Q: What are the starting molecules, and how do they sit together?

A: The target is a glutaredoxin from Actinomycetes: MAGEADEVRVYWRPGCPFCYALRLGLRLRRLPLPLRETNIWEDASAAGRVREITGGDETVPTVVVGSTTMVNPRPGAVVAAARSAC

The binder is an antibody Fv: VH: EVQLLESGGGVVQPGGSLRLSCAASGFTFGFSEMNWVRQAPGRGLEWVSAIYGEDDSTYYADSVKGRFTISRDNSKNTLYLQMNSLRAEDTAVYYCAKEKYFKVGYIYTPRIAYWGQGTLVTVSS VL: DIVMTQSPLSLPVTPGEPASISCRSSQSVLDFFGLNFLDWYLQKPGQSPQLLIYLASNLLSGVPDRFSGSGSGTDFTLKISRVEAEDVGVYYCMQERHGILTFGQGTRLEIK

Modelled complex:
């Protein structure tokens, strides 16, 4: 079913300023889905997943909401995707 | 180079079972979205099942729900389709297919981009 | 379920002439972000399907620029500006927007 999601998944790494900005921005917002944050430096499977999405370079922050995948989105785009997926 | 090689097709009676395999190479298998798509003789393409990413969520067409099970073994780089309670209408060439992520702006979306050569399943009395 | 309807189902073409294939979905495949989740595949005789066009209008790398895709929502068109012998096969549209994947019934392109 298009648009249906269980969570907002954020892949991030330590030392990534865009990741910190996005994660803070999402925590200050009222997301309609649970926020799940995954540190790819502590999870080889997650790092591999990001490489599959980005074509090999592990670019973060990478956000997945149902069938929608975004790389380096603004918090507003993530909120919009989460609301559309409810 | 992405390569997909299906095997395990054959002739089976109605109500029987069969397991298809797809040997994969040229990419990191355990992180990929993988699909089975079938084509009955002289007919069009029909999606059968998918298995997604790191969480291995599975999805099925209504026509096979409850009878078919998609799975994979990441240590062997192999995708499987277990087919139970087979029917005449399941007769088809079965393709293994891999999705690739395509970028549009900041959105990345997977689309089926790589296909194996197929393996024939015939369900006949 | 979304029904994908192609026309024509059989398309004989003289080499060098244009071809046009229509695909209509029973429901819109346009998502919230303005993406049309409609792809085009070619199955050449004796071969597996191959992706030509993704998200209505984006040509896969290596596909000749004589191919193009257009449309939005429910109505989509694949065009070949000048048909060549290597273009023979069955063309399928496919949607992946509403929870399952659905192919059109196929358009058989032949040289007459």
């Amino acid at each position: 079913m298009a648009g249906e999601a269980d969570e907002v998944r954020v892949y991030w790494r330590p030392g990534c300023p865009f990741c910190y900005a996005l994660r803070l921005g999402l925590r200050l917002r009222r997301l309609p889905l649970p926020l799940r944050e995954t540190n790819i430096w502590e999870d080889a499977s997650a790092a591999g997943r990001v490489r599959e999405i980005t074509g090999g370079d592990e670019t973060v922050p990478t956000v997945v909401v149902g069938s929608t995948t975004m790389v380096n989105p603004r918090p507003g785009a993530v909120v919009a995707a989460a609301r559309s997926a409810c | 180079e992405v390569q997909l090689l299906e095997s395990g097709g054959g002739v089976v009676q109605p109500g029987g079972s069969l397991r298809l395999s797809c040997a994969a190479s040229g990419f990191t298998f355990g992180f990929s979205e993988m699909n089975w798509v079938r084509q009955a003789p002289g007919r069009g393409l029909e999606w059968v099942s998918a298995i997604y990413g790191e969480d291995d969520s599975t999805y099925y067409a209504d026509s096979v729900k409850g009878r078919f099970t998609i799975s994979r073994d990441n240590s062997k780089n192999t995708l499987y389709l277990q087919m139970n309670s087979l029917r005449a209408e399941d007769t088809a060439v079965y393709y293994c297919a891999k999705e690739k992520y395509f970028k549009v702006g900041y959105i990345y979306t997977p689309r089926i981009a790589y296909w194996g050569q197929g393996t024939l399943v015939t369900v006949s009395s | 379920d979304i029904v994908m309807t192609q026309s024509p189902l059989s398309l004989p073409v003289t080499p060098g002439e244009p071809a046009s294939i229509s695909c209509r979905s029973s429901q819109s495949v346009l998502d919230f972000f303005g993406l049309n989740f409609l792809d085009w595949y070619l199955q050449k005789p004796g071969q597996s399907p191959q992706l030509l066009i993704y998200l209505a209008s984006n040509l896969l790398s290596g596909v000749p620029d004589r191919f193009s895709g257009s449309g939005s929502g429910t109505d989509f068109t694949l065009k070949i500006s000048r048909v060549e012998a290597e273009d023979v096969g069955v063309y399928y549209c496919m949607q992946e927007r509403h929870g399952i994947l659905t192919f059109g019934q196929g358009t058989r392109l032949e040289i007459k």

Numbering is sequential along each chain. HC and LC mark heavy- and light-chain residues; unmarked residues are the target's. Structures and changes in binding are all predicted, not measured.

HC loops cover the helix bearing Arg49 and Glu52 and make backbone hydrogen bonds with the strand at Thr69 and Val71. LC Phe32 and LC Phe33 rest against the helix running through Ala80. This design is the first incumbent, the best so far, against which each round is judged.

Q: HC Glu33 forms a salt bridge with Arg49, though near the like-charged Glu52. HC Tyr101 hydrogen-bonds to Arg49 and lies against Glu52 and Ile53. Which way does affinity move with HC Glu33Gln + HC Tyr101Leu?

A: Sharply downward, in the prediction, with no reliable pose. Removing both a charge and a hydroxyl probably leaves Arg49 poorly held.

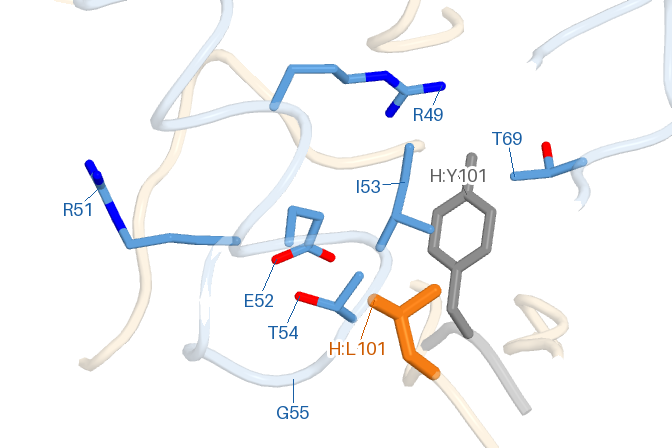
HC Tyr101Leu overlaid on the earlier pose near Arg49, Glu52 and Ile53, with the old side chain gray, the new orange and the target blue. Throughout, dashed lines are the polar contacts of just the one model drawn; the discussion ignores those that don't recur across predictions.

Q: HC Tyr106 rests on Met70 and Ala77, its backbone bonded to Val71. Is HC Tyr106Asn a weaker or stronger partner?

A: Weaker, the model suggests, and its placement is uncertain. Small, polar asparagine likely covers this nonpolar patch badly.

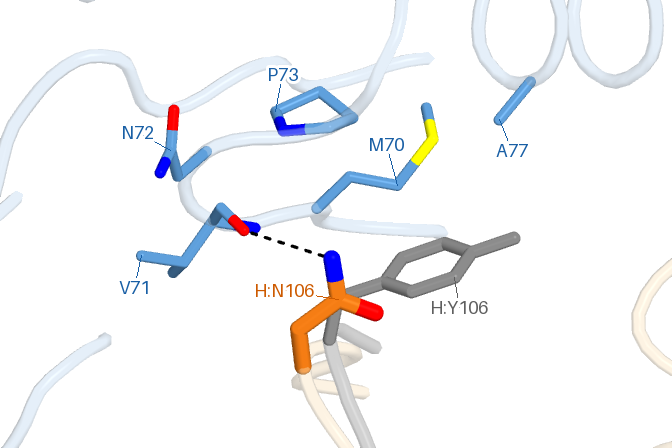
HC Tyr106Asn beside Met70, Val71 and Ala77.

Q: At the same site, does HC Tyr106Phe strengthen, weaken or preserve binding?

A: Strengthens, by this estimate, making it the incumbent. The ring and backbone contacts persist, so the patch apparently wants a ring without the hydroxyl. HC Glu54 gains a salt bridge to Arg49 and LC Phe33 reaches Ala77, while HC Tyr101 leaves Glu52.

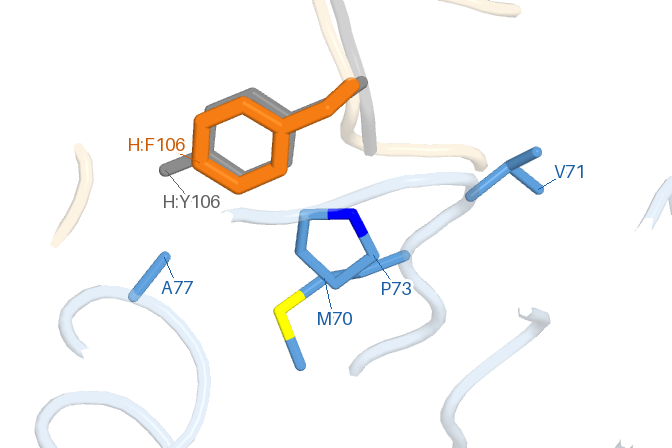
HC Tyr106Phe beside Met70, Val71 and Ala77.

Q: HC Gly53 only grazes Arg49. Would HC Gly53Pro help or hurt?

A: Neither, as modelled, so the incumbent stays. The proline and HC Tyr101 both settle against Arg49, perhaps offset by a cost in constraining the loop.

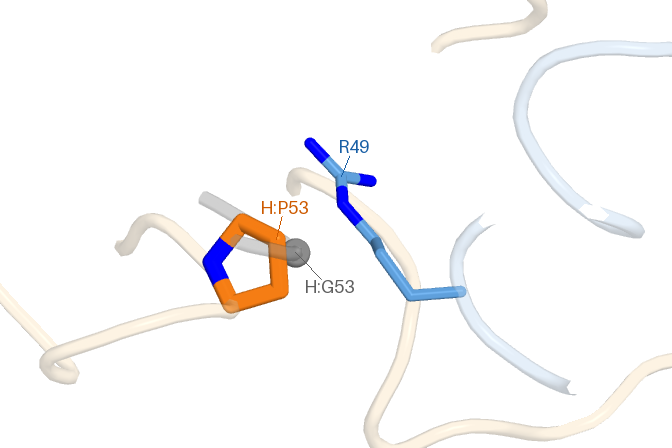
HC Gly53Pro beside Arg49.

Q: HC Phe31 spans Ser45, Gly48, Arg49 and Glu52, with a backbone hydrogen bond to Arg49. How would a version differing only by HC Phe31Asn compare?

A: Its predicted affinity is lower. Asparagine keeps only the Arg49 contacts, and HC Ser32 loses its hydrogen bond to Glu52, although HC Tyr101 returns there. A polar amide may suit this helix face poorly.

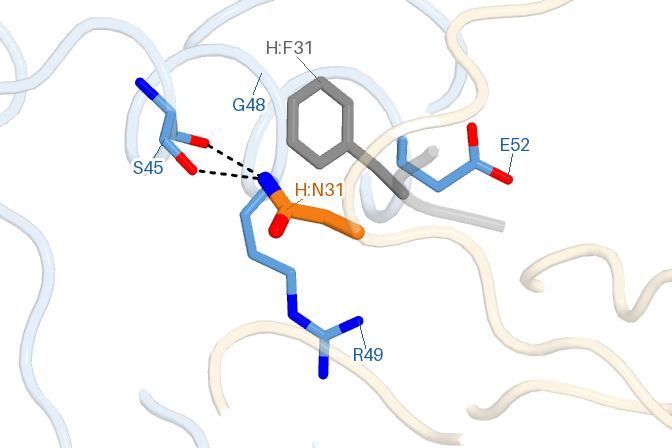
HC Phe31Asn facing Ser45, Gly48, Arg49 and Glu52.

Q: HC Tyr52 has no lasting target contact, and HC Gly53 brushes Arg49. Where does HC Tyr52Arg + HC Gly53Pro take affinity?

A: Downward, as computed. The arginine finds no steady partner, and proline meets Arg49. HC Glu33 loses its Arg49 salt bridge and HC Glu54 its hydrogen bond to Tyr11, suggesting a disturbed loop.

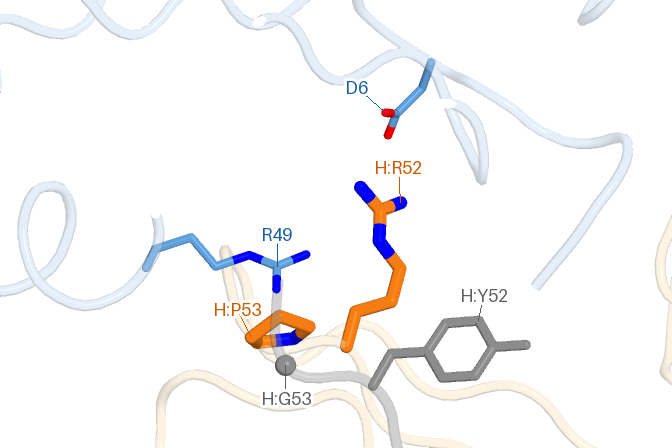
HC Tyr52Arg + HC Gly53Pro with Asp6 and Arg49.

Q: HC Glu54 pairs with Arg9 and Arg49 and contacts Tyr11 and Val64. HC Glu99 skims Glu52. HC Tyr108 covers Ile53, Thr69 and Val71, its backbone bonded to Thr69. Is HC Glu54Met + HC Glu99Arg + HC Tyr108Trp weaker or stronger?

A: Much weaker, the prediction says, with no dependable pose. Losing an acid between arginines is a plausible cause, but the substitutions cannot be separated.

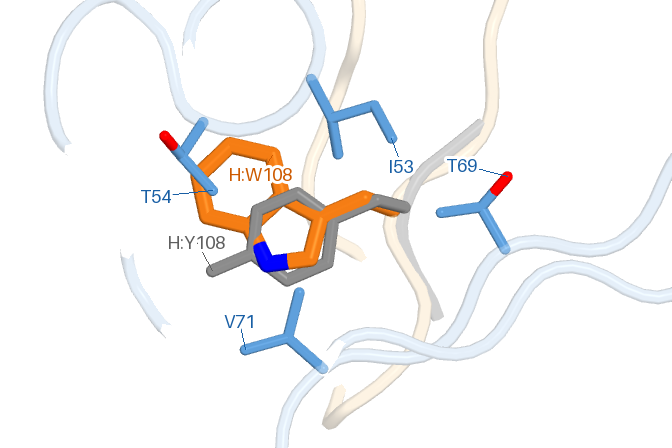
HC Tyr108Trp near Ile53, Thr69 and Val71.

Q: HC Lys98 forms a salt bridge with Glu52, HC Tyr101 contacts Arg49 and Ile53, and LC Gly99 grazes Met1 and Ala2. What is your estimate for HC Lys98Val + HC Tyr101Trp + LC Gly99Trp?

A: It weakens predicted binding greatly and leaves the pose unresolved. Valine cannot pair with Glu52, and the tryptophans may crowd the interface.

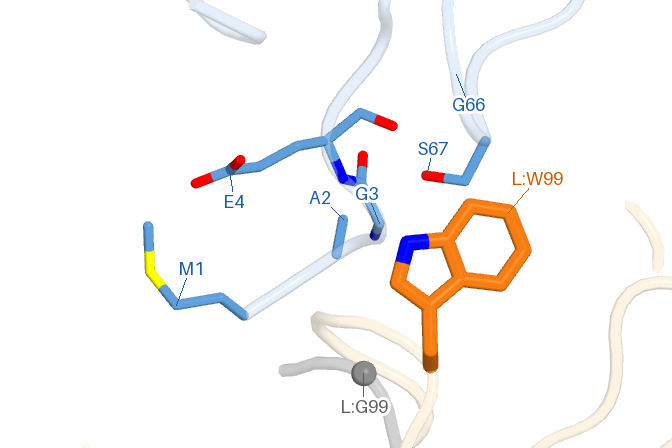
LC Gly99Trp overlaid on the earlier pose near Met1, Ala2 and Ser67.

Q: HC Tyr108 lies over Ile53, Thr69 and Val71. Would HC Tyr108Phe help or hurt?

A: Hurt, according to the model. The packing and backbone bond survive, so the contacts do not explain it. The hydroxyl seems to matter here.

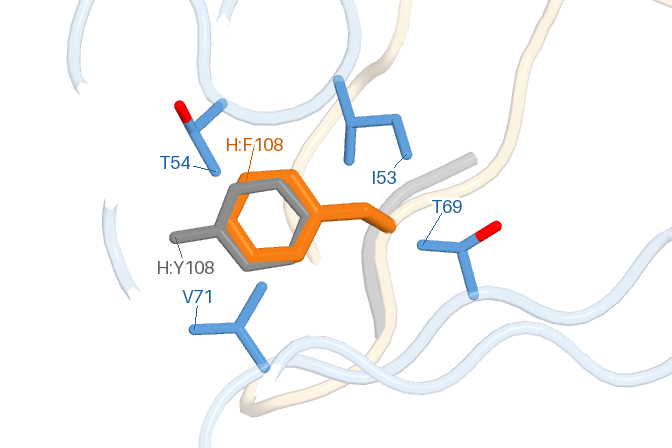
HC Tyr108Phe among Ile53, Thr54, Thr69 and Val71.

Q: Imagine changing only the ring lying along Ser45 to Glu52, with HC Phe31Trp. How does affinity compare?

A: It is predicted to be far lower. Tryptophan still touches Ser45, Gly48 and Arg49, but loses Glu52 and the backbone bond, while HC Tyr59 meets Ala2. The larger ring may displace the loop.

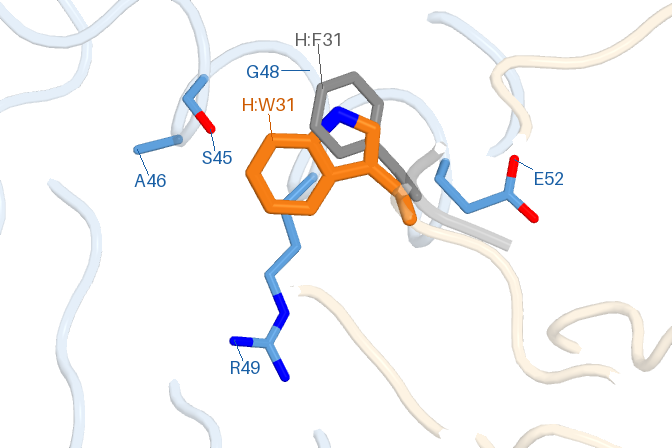
HC Phe31Trp facing Ser45, Gly48, Arg49 and Glu52.

Q: HC Ser32 hydrogen-bonds to Glu52, HC Phe106 covers Met70 and Ala77, and HC Ile107 skims Thr68 through Met70. Which way does HC Ser32Pro + HC Phe106Asn + HC Ile107Val move affinity?

A: Steeply downward, as modelled, without a trustworthy pose. Asparagine already fared poorly at HC 106, and proline removes the serine's hydroxyl, so both may contribute.

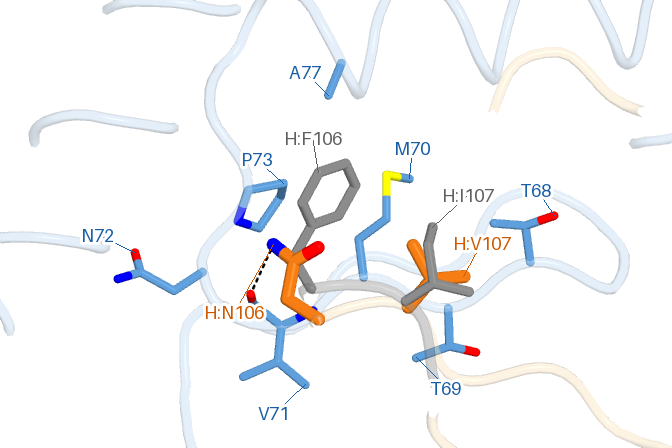
HC Phe106Asn + HC Ile107Val along Thr68 to Pro73 and Ala77.

Q: HC Ser32 bonds to Glu52, and HC Tyr101 engages Arg49 and Ile53. Is HC Ser32Lys + HC Tyr101Ser weaker or stronger?

A: Far weaker, it appears from the model, which settles on no pose. Serine is probably too short to replace tyrosine, and lysine may not fit.

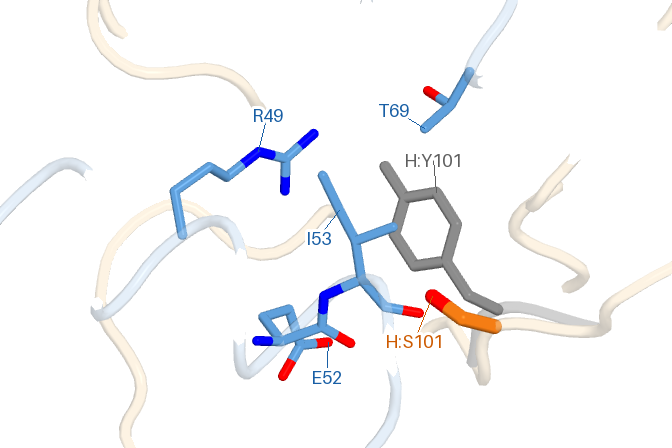
HC Tyr101Ser overlaid on the earlier pose near Arg49, Glu52 and Ile53.

Q: HC Phe31 lies along the Arg49 helix, and HC Ile107 brushes Thr68 through Met70. Does HC Phe31Leu + HC Ile107Val strengthen, weaken or preserve binding?

A: Weakens it greatly, by this estimate, with the pose uncertain. Both substitutions stay nonpolar, so shape may be responsible, but neither appears alone.

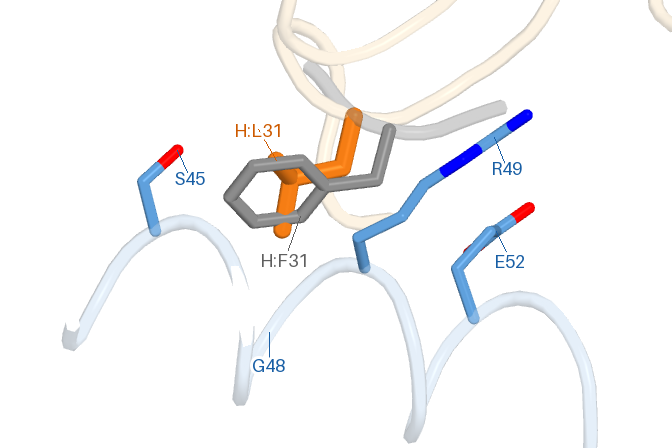
HC Phe31Leu facing Ser45, Gly48, Arg49 and Glu52.

Q: HC Thr28 has no steady contact, HC Gly53 grazes Arg49, and HC Tyr108 covers Ile53, Thr69 and Val71. Would HC Thr28Ser + HC Gly53Asn + HC Tyr108Ser help or hurt?

A: Hurt badly, in the prediction, and no convincing pose emerges. The missing ring is the likeliest, though unproven, cause.

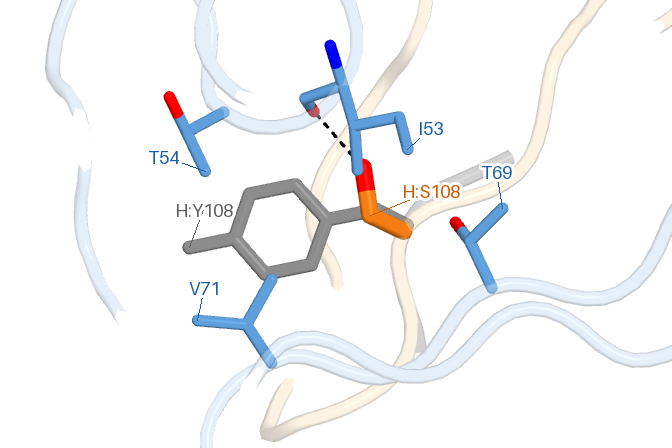
HC Tyr108Ser near Ile53, Thr69 and Val71.

Q: HC Phe31 spans Ser45 to Glu52, while HC Tyr52 and LC Ile100 lack steady contacts. How would HC Phe31Val + HC Tyr52Arg + LC Ile100Leu compare?

A: Its computed affinity is far higher, and it becomes the incumbent. Valine keeps the packing and backbone bond at Arg49, the other new residues make no lasting contact, and HC Ser32 loses its Glu52 bond. These contacts resemble those of HC Phe31Asn, so they do not explain the gain, and no single substitution earns the credit.

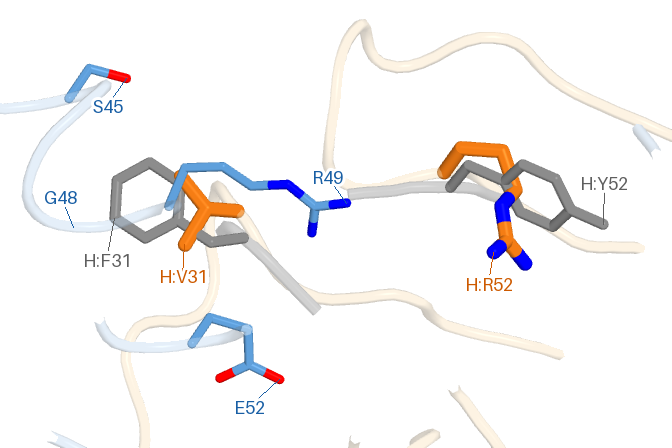
HC Phe31Val + HC Tyr52Arg with Ser45, Gly48, Arg49 and Glu52.

Q: LC Phe32 rests on Ala80 and Ser84, and LC Gly99 skims Ala2. Which direction does LC Phe32Val + LC Gly99Asn take affinity?

A: Upward, as predicted, giving a new incumbent. Valine retains Ser84, asparagine brushes Ser67, LC Phe33 takes over Ala80, and HC Val31 reaches Glu52. The smaller side chain may let its neighbour settle in, though the pair is only seen together.

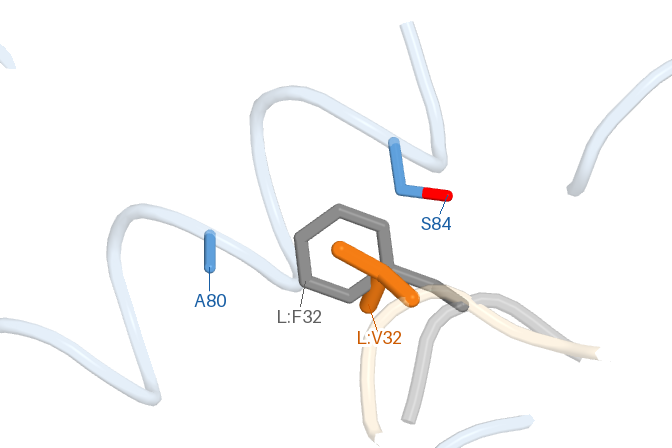
LC Phe32Val beside Ala80 and Ser84.

Q: HC Gly53 still grazes Arg49. Is HC Gly53Pro a weaker or stronger partner on this incumbent?

A: Weaker, the model indicates. Proline meets Arg49, but HC Glu54 loses Arg9, HC Tyr101 loses Glu52 and LC Phe33 loses Ala80. Since it was neutral earlier, its effect apparently depends on the surrounding residues.

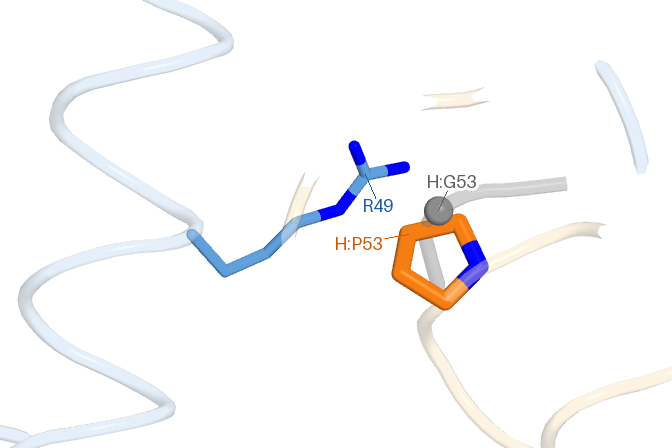
HC Gly53Pro next to Arg49.

Q: Which design is best overall?

A: The one carrying HC Phe31Val + HC Tyr52Arg + HC Tyr106Phe + LC Phe32Val + LC Gly99Asn + LC Ile100Leu. It is predicted to bind far better than the start, with a confidently modelled interface: VH: EVQLLESGGGVVQPGGSLRLSCAASGFTFGVSEMNWVRQAPGRGLEWVSAIRGEDDSTYYADSVKGRFTISRDNSKNTLYLQMNSLRAEDTAVYYCAKEKYFKVGFIYTPRIAYWGQGTLVTVSS VL: DIVMTQSPLSLPVTPGEPASISCRSSQSVLDVFGLNFLDWYLQKPGQSPQLLIYLASNLLSGVPDRFSGSGSGTDFTLKISRVEAEDVGVYYCMQERHNLLTFGQGTRLEIK

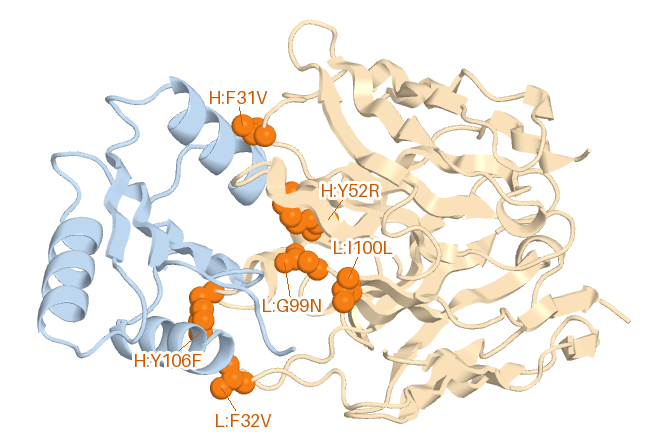
The final complex, with the target pale blue, the binder pale orange and side chains differing from the start as orange spheres.

Q: What does this target want from a binder?

A: The predictions favor acids at HC 33 and HC 54 facing Arg49, the latter also reaching Arg9, and HC Lys98 opposite Glu52. They favor HC Tyr101 across Arg49 and Ile53. These positions change only in combinations, so their individual worth is inferred.

Along the strand, the predictions favor backbone hydrogen bonds and distinct rings: phenylalanine at HC 106 over Met70 and Ala77, and tyrosine at HC 108 over Ile53, Thr69 and Val71. Valines at HC 31 and LC 32 work alongside their accompanying substitutions, with LC Phe33 covering Ala77, Ala80 and Ala81.

They argue against tryptophan or asparagine at HC 31, small polar replacements for the HC 101, HC 106 and HC 108 rings, and proline at HC 53, which adds a contact but never improves predicted binding.